Q: The target is a HigA family addiction module antidote protein from Parasutterella: MIDLSSIHPGTILKTVFLEPLGITPYRLAKDIGVPQTRISQILAEKRSVSADTALRLSRYFGLDDNFFLVAQASYELSRTRPLIEDELRHIKPFNPAAETNDES

The starting design is an 81-residue minibinder: MNKKELKEARAAIHRMAQVELILTLGGQKQGLSDERIAYAGDIYASVNYLQLPLPYPITEEEFIKIFAEELEKAKEEHAKQ

Co-folded model of the target and the binder:
């Protein structure tokens, strides 16, 4: 298993699917019915994968519907967590017991 | 995990293995090295592990074992064609 940290969905699209299958970005965009600029921006890691694009990619490659959205969520969490880790440590989890301790 | 959940997970993993085989054969046809094909396969398997539709998580070790079993089945199916 590979750590998916820092692996953008566009890199997955290129490395896992397009290169092994010999599919050009132009052919992909045409076959799934999206603008080529959307595909090129995703491959350049300048655009995230929308739900619309994710569904089209999953249909095209025979994947479960959420494949690219799961990959994108993993990437975004991995990139964001280190940036806000100290802030996260200061968030107190909700404590329902404190909600019943009323002495008004 | 109960027997029904394991059967459903194995069926899902078999479909993932069928796609993995297609990607491997495609990479060989494109002249990619074995290391490059394995890398792509490892990424593919890692994403699939995260999306398994189970009530309880299957462990990574269990996933790898079942995936390998289902990949061998897919290879046998392909060889009969």
């Amino acid at each position: 298993m590979i750590d998916l940290s820092s692996i953008h969905p566009g890199t997955i699209l290129k490395t896992v699917f397009l290169e092994p299958l010999g599919i050009t970005p132009y052919r992909l965009a045409k076959d799934i019915g999206v603008p080529q600029t959307r595909i090129s921006q995703i491959l350049a890691e300048k655009r995230s994968v929308s739900a619309d694009t994710a569904l089209r990619l999953s249909r095209y490659f025979g994947l479960d519907d959420n494949f690219f959205l799961v990959a994108q969520a993993s990437y975004e969490l991995s990139r964001t967590r280190p940036l806000i880790e100290d802030e996260l440590r200061h968030i107190k989890p909700f404590n329902p017991a404190a909600e019943t301790n009323d002495e008004s | 995990m109960n027997k029904k959940e394991l059967k459903e997970a194995r069926a899902a993993i078999h479909r993932m293995a069928q796609v993995e085989l297609i990607l491997t054969l495609g990479g060989q046809k494109q002249g990619l090295s074995d290391e490059r094909i394995a890398y792509a396969g490892d990424i593919y398997a890692s994403v699939n592990y995260l999306q398994l539709p189970l009530p309880y998580p299957i462990t990574e070790e269990e996933f790898i074992k079942i995936f390998a079993e289902e990949l061998e089945k897919a290879k046998e199916e392909h060889a009969k064609q």

What is the site like?

A: It is largely hydrophobic, including target M1, I2, L4, I12, V16, F17, P20 and F67, with acidic E19 and D64. All structures and outcomes here are computed, not measured. Each candidate is compared with the template, the best design so far.

Q: Binder M16 grazes target D64, R36 bonds to target T15 and E19, and I43 touches target I2, I7, I12 and V16. Would M to N at position 16, R to T at 36 and I to S at 43 disrupt binding?

A: Yes, predicted binding is badly disrupted, and no reliable pose emerges. Losing both a salt bridge and a hydrophobic anchor may explain it.

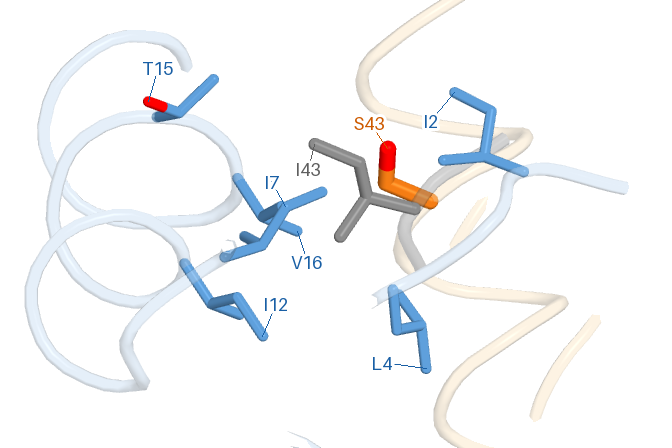
I to S at 43, overlaid on the earlier pose near target I2, I7, I12 and V16, with old side chain gray, new orange and target blue. Only one of the repeated predictions is pictured each time, with dashes for its possible hydrogen bonds; the text goes by what most predictions agree on, which may be fewer bonds.

Q: Binder M16 grazes target D64, and N48 touches target F67. Do M to Q at position 16 and N to V at 48 enhance affinity?

A: Yes, predicted affinity is enhanced, making this the template. Binder Q16 and Q51 gain hydrogen bonds to target D64 and N66 respectively, perhaps outweighing V48's lack of steady contact.

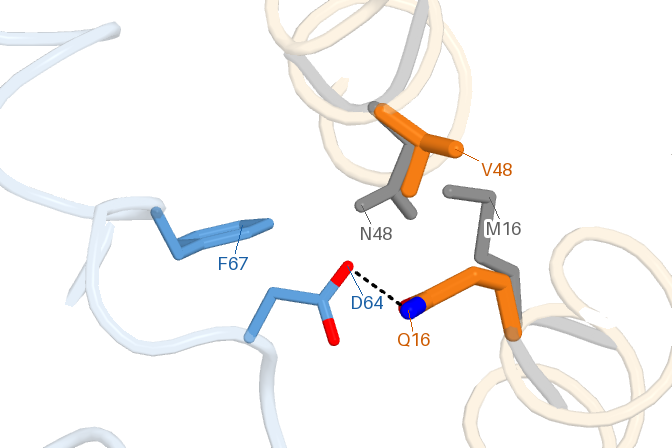
M to Q at 16 and N to V at 48, with target D64 and F67.

Q: Binder L32 touches target P20, and A40 target V16. Is binding diminished by L to F at position 32 and A to N at 40?

A: Yes, modelled binding is diminished. Binder F32 adds target E19 and N40 bonds to target T15's backbone, but binder G27 and R36 lose their hydrogen bonds to the target backbone, possibly through crowding.

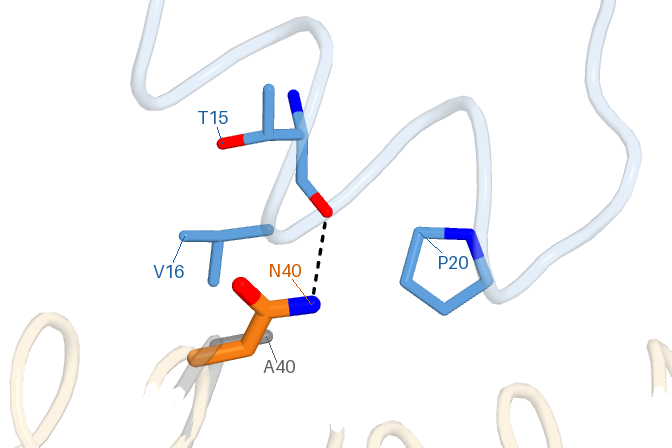
A to N at 40, with target T15, V16 and P20.

Q: Binder Q30 touches target P20 and G22, I43 sits in its hydrophobic pocket, and Q51 bonds to target N66. Good or bad: Q to H at position 30, I to F at 43 and Q to I at 51?

A: Very bad, by prediction. Binder H30 bonds to target P20 and F43 reaches target L4, but hydrogen bonds to target T15, D64 and N66 disappear. Phenylalanine may overfill the pocket.

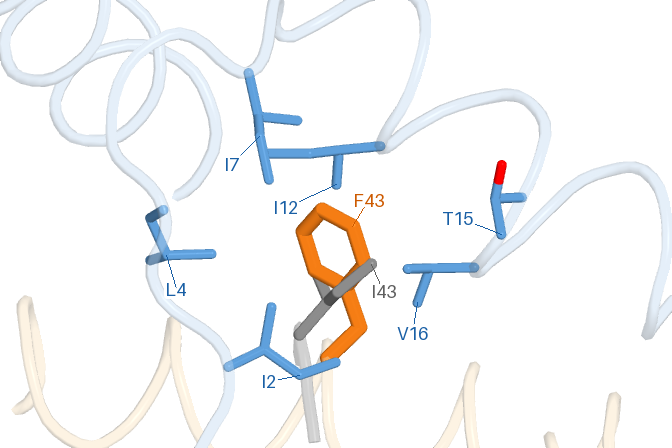
I to F at 43, with target I2, L4, I7, I12 and V16.

Q: Binder G27 shares a backbone hydrogen bond with target P20, Q30 touches that proline too, and Y49 meets target M1. Do G to L at position 27, Q to N at 30 and Y to F at 49 damage the interface?

A: Yes, binding is expected to suffer greatly. Binder F49 keeps its contact and N30 bonds to the proline's backbone, but L27 merely rests on the proline. Its side chain probably holds the backbones apart.

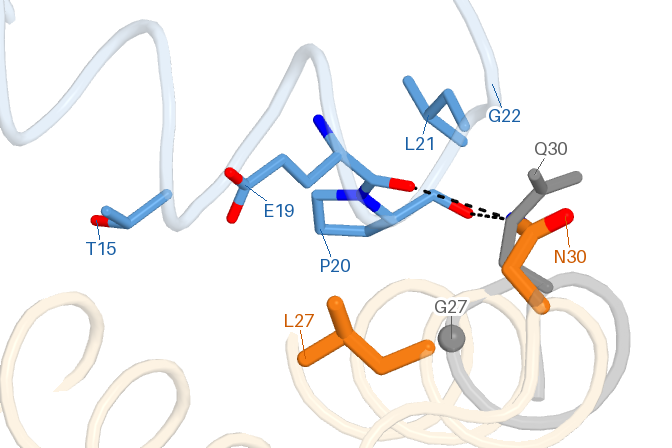
Q to N at 30 and G to L at 27, with target P20, L21 and G22.

Q: Binder D42 and I43 both touch target I2, while V47 meets target L4, F67 and A71. True or false: D to W at position 42, I to V at 43 and V to W at 47 would boost affinity.

A: False; computed affinity falls sharply. The tryptophans add contacts with target M1 and I12, but binder V43 loses target I7 and I12. Bulk nearby apparently cannot replace a good fit.

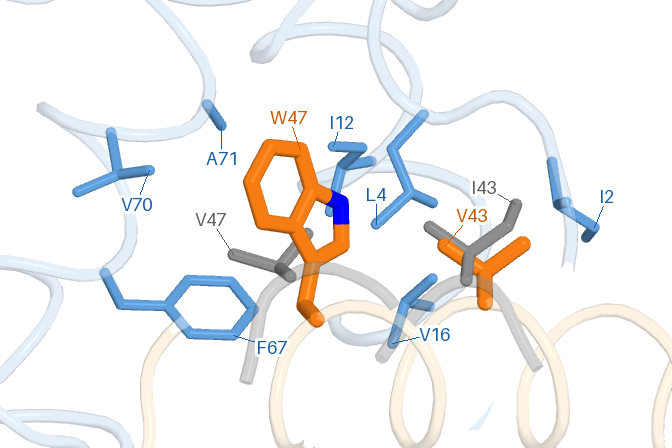
V to W at 47 and I to V at 43, with target L4, I12, V16 and F67.

Q: Binder G27 bonds to target P20, and V47 lies against target L4, F67 and A71. Would G to E at position 27 and V to I at 47 disrupt binding?

A: Yes, predicted binding weakens. Binder I47 adds target I12, but E27 loses the backbone bond, plausibly the greater effect.

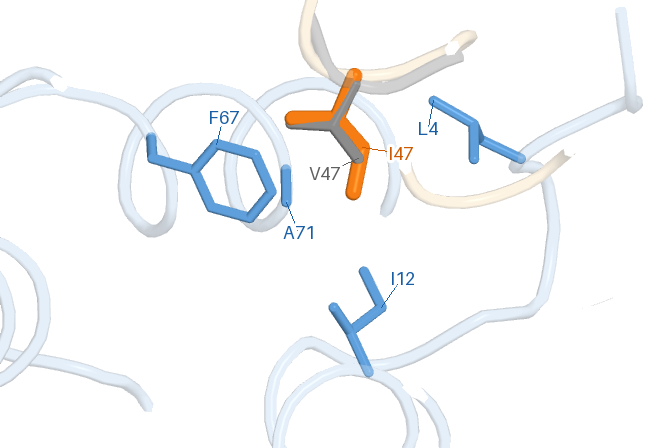
V to I at 47, with target L4, I12, F67 and A71.

Q: Binder R15 and R36 form salt bridges with target D64 and E19, while V47 has hydrophobic neighbors. Do R to N at position 15, R to Y at 36 and V to E at 47 enhance affinity?

A: No, predicted affinity is greatly diminished, with no dependable pose. Removing both arginines while burying a charge is probably costly.

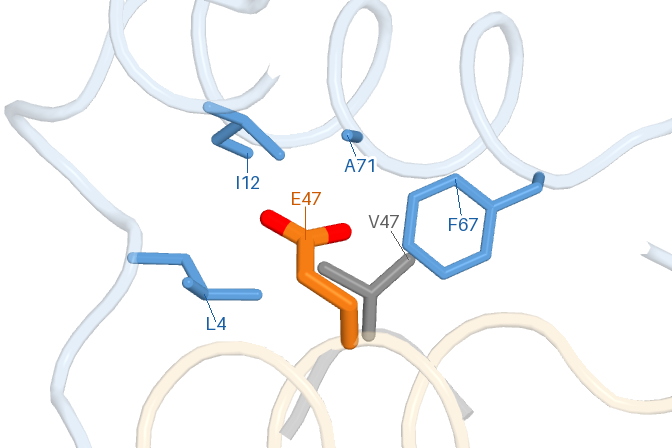
V to E at 47, overlaid on the earlier pose near target L4, I12, F67 and A71.

Q: Binder S46 bonds to target I2's backbone, and V48 has no steady partner. Is binding diminished by S to I at position 46 and V to L at 48?

A: Yes, in the predictions. Binder I46 touches target I2 and L4, and L48 reaches target F67, but this packing seemingly cannot repay serine's lost hydrogen bond.

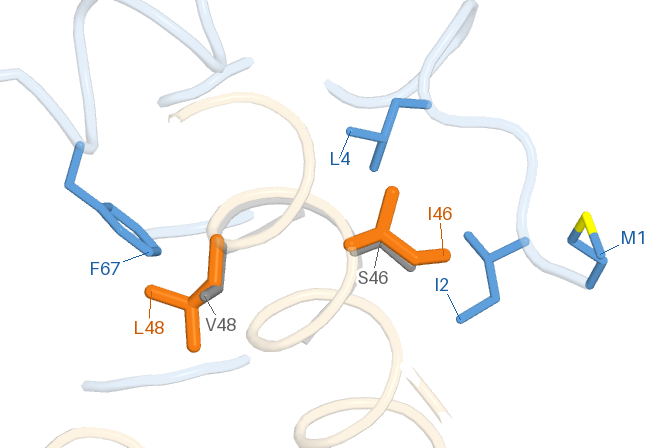
S to I at 46 and V to L at 48, with target I2, L4 and F67.

Q: Binder L23 touches target V16, F17 and L21, while V47 and L50 cover target L4, F67, V70 and A71. Good or bad: L to M at position 23, V to I at 47 and L to E at 50?

A: Bad for modelled binding. The three positions lose target L21, A71 and V70 respectively, suggesting poorer hydrophobic coverage.

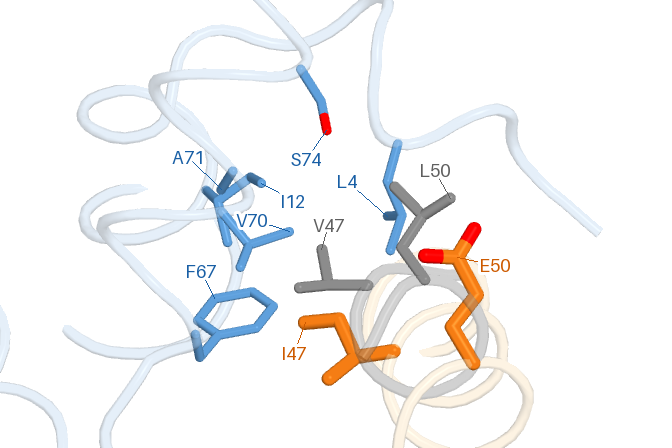
V to I at 47 and L to E at 50, with target L4, V70 and A71.

Q: Binder Y39 rests on target I2 and T15, and E60 on target M1. Do Y to E at position 39 and E to D at 60 damage the interface?

A: Yes, predicted binding suffers severely. Neither new residue keeps a steady contact, probably because both are shorter and the ring's broad surface is gone.

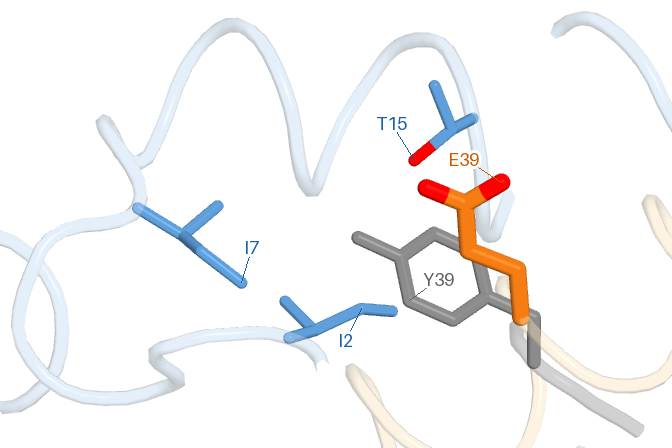
Y to E at 39, with target I2, I7 and T15.

Q: Binder D42 touches target I2, and Q51 bonds to target N66. True or false: D to Y at position 42 and Q to K at 51 would boost affinity.

A: False; computed affinity goes down. Binder Y42 keeps its contact, while K51 trades the hydrogen bond for a salt bridge with target D64. That may add little, since binder R15 already pairs there.

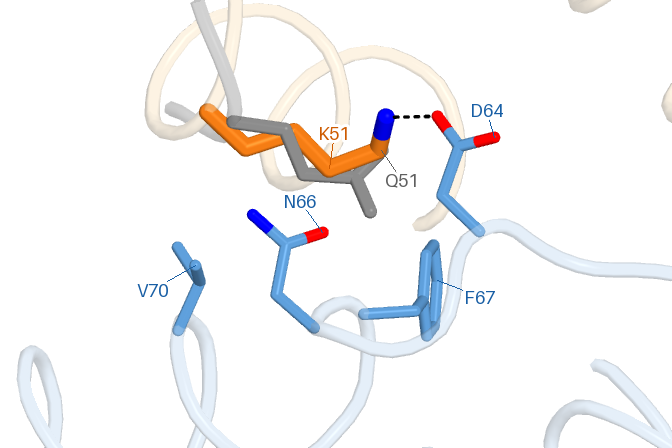
Q to K at 51, with target D64, N66, F67 and V70.

Q: Binder Q16 and Q51 bond to target D64 and N66, and L50 touches target L4 and V70. Would Q to V at position 16, L to M at 50 and Q to L at 51 disrupt binding?

A: Yes, modelled binding weakens. Binder M50 and L51 preserve the packing, but both hydrogen bonds vanish, a likely cause.

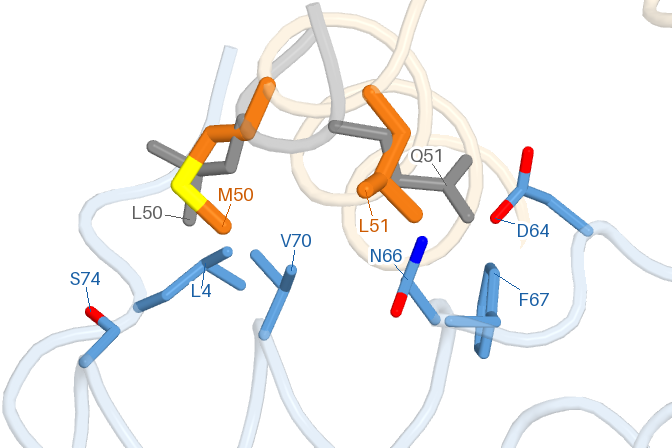
Q to L at 51 and L to M at 50, with target L4, N66 and V70.

Q: Binder G27 and Q30 meet target P20, and Y39 covers target I2 and T15. Do G to M at position 27, Q to M at 30 and Y to V at 39 enhance affinity?

A: No, predicted affinity is far lower, and the pose is uncertain. Crowding the proline and removing the aromatic ring could both contribute.

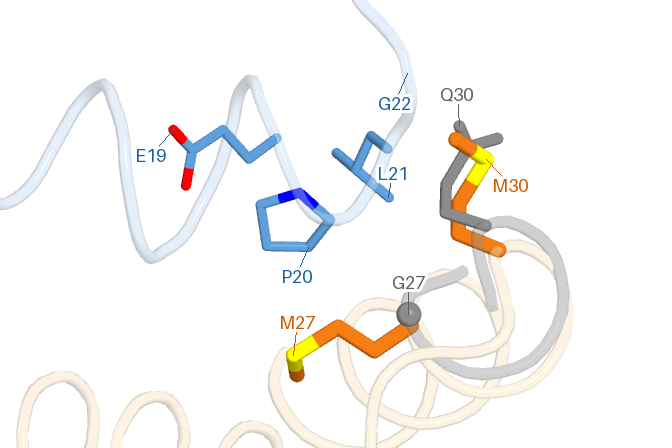
Q to M at 30 and G to M at 27, with target E19, P20, L21 and G22.

Q: Binder I43 occupies its pocket, Y44 touches target V16, F17, L63 and F67, and binder F63 meets target M1. Is binding diminished by I to V at position 43, Y to H at 44 and F to Y at 63?

A: Yes, computed binding is diminished. Binder Y63 keeps its contact, but V43 loses target I7 and H44 retains only target F67. The smaller side chains likely underfill the site.

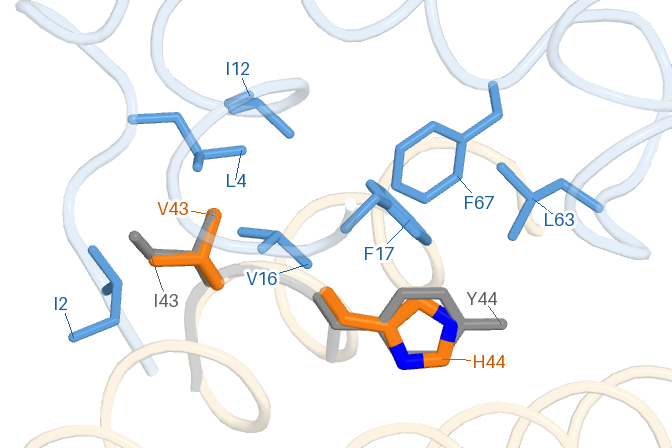
I to V at 43 and Y to H at 44, with target V16, F17, L63 and F67.

Q: Binder G26 brushes target P20, and E60 touches target M1. Good or bad: G to H at position 26 and E to Q at 60?

A: Bad, by prediction. Binder Q60 keeps its contact and H26 reaches target L21, but binder Q16, L23 and Q30 each lose an interaction, suggesting the first helix shifts.

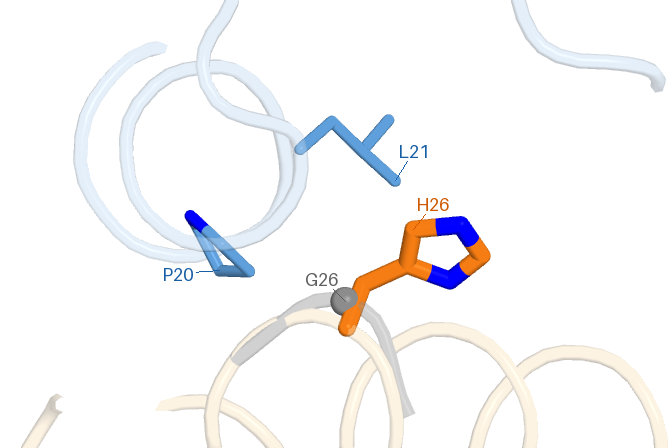
G to H at 26, with target P20 and L21.

Q: Binder A45 just reaches target M1, which E60 also contacts. Do A to M at position 45 and E to Q at 60 damage the interface?

A: No, binding is expected to hold about level, and the template stays. Both new residues touch target M1, so the charge at binder position 60 seems dispensable.

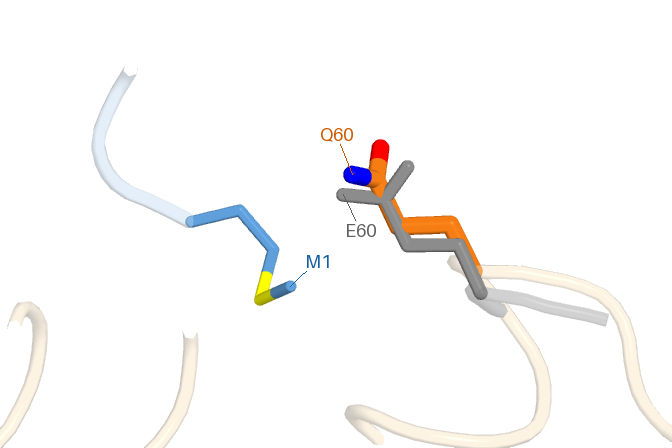
E to Q at 60, with target M1.

Q: Binder K29 and P53 lack steady contacts, while I43 touches target I2, I7, I12 and V16. True or false: K to E at position 29, I to L at 43 and P to S at 53 would boost affinity.

A: True, predicted affinity goes up, and this candidate becomes the template. Binder L43 exchanges target I12 for T15, while binder Q30 gains target L21 and A40 gains target T15. Repacking or removing a helical proline might help, but no mutation is isolated.

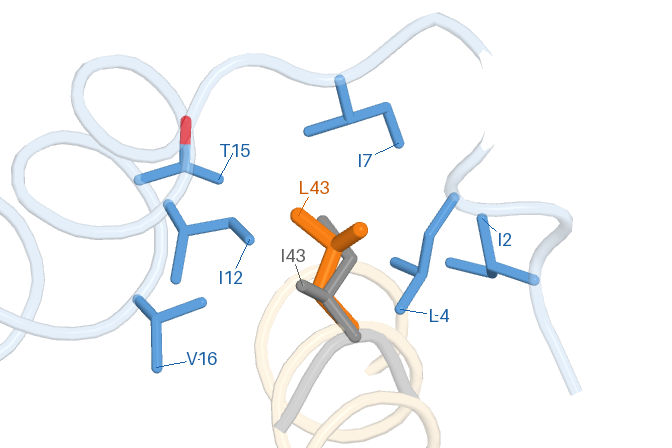
I to L at 43, with target I2, I7, I12, T15 and V16.

Q: Binder Q16 bonds to target D64, L43 fills the pocket, and V48 skims target F67. Would Q to E at position 16, L to I at 43 and V to N at 48 disrupt binding?

A: No, predicted binding looks undisturbed, and the template stays. Binder I43 regains target I12, N48 hardly meets target F67, and E16 puts a like charge near target D64. The contacts do not explain why that is tolerated.

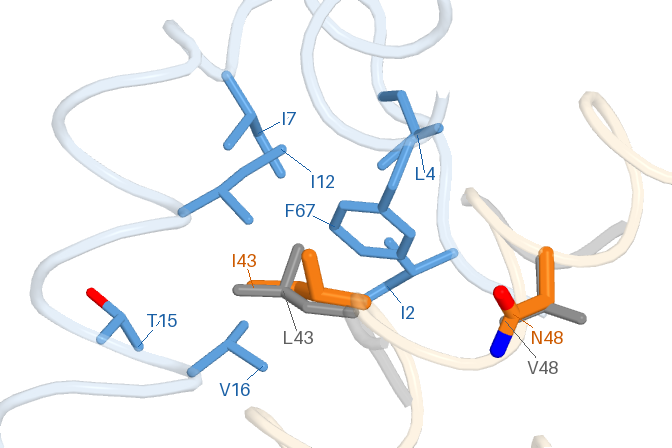
L to I at 43 and V to N at 48, with target I12, T15, V16 and F67.

Q: Which design is best overall?

A: It carries M to Q at position 16, K to E at 29, I to L at 43, N to V at 48 and P to S at 53. It is predicted to bind far better than the start, with a confidently modelled interface: MNKKELKEARAAIHRQAQVELILTLGGQEQGLSDERIAYAGDLYASVVYLQLSLPYPITEEEFIKIFAEELEKAKEEHAKQ

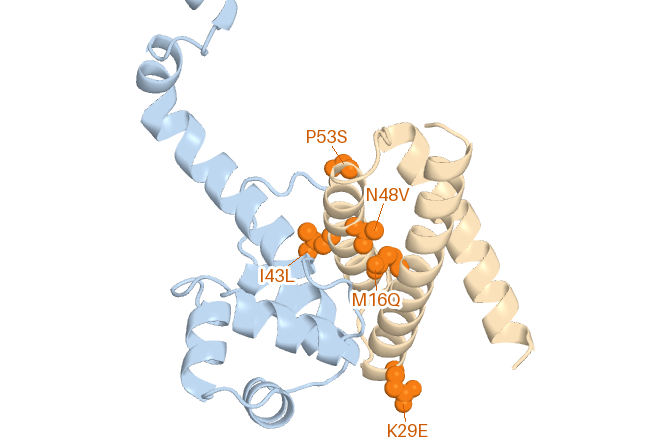
The final complex, target pale blue and binder pale orange, with side chains changed from the start as orange spheres.

Q: What does this target want from a binder?

A: The predictions favor a fitted hydrophobic face on the binder's second helix: leucine or isoleucine at 43, tyrosines at 39 and 44, valine at 47 and leucine at 50, supported by L23 from the first helix. Around it, they favor binder G27 and S46 for hydrogen bonds to the target backbone, R15 and R36 for salt bridges, and Q51 for target N66. Binder Q16 suits target D64, though its bond appears nonessential.

They disfavor bulk at binder positions 26 and 27, aromatics at 43 or 47, smaller residues at 39, 43 or 44, and acids at 47 or 50. Because the mutations come in groups, each preference remains an inference.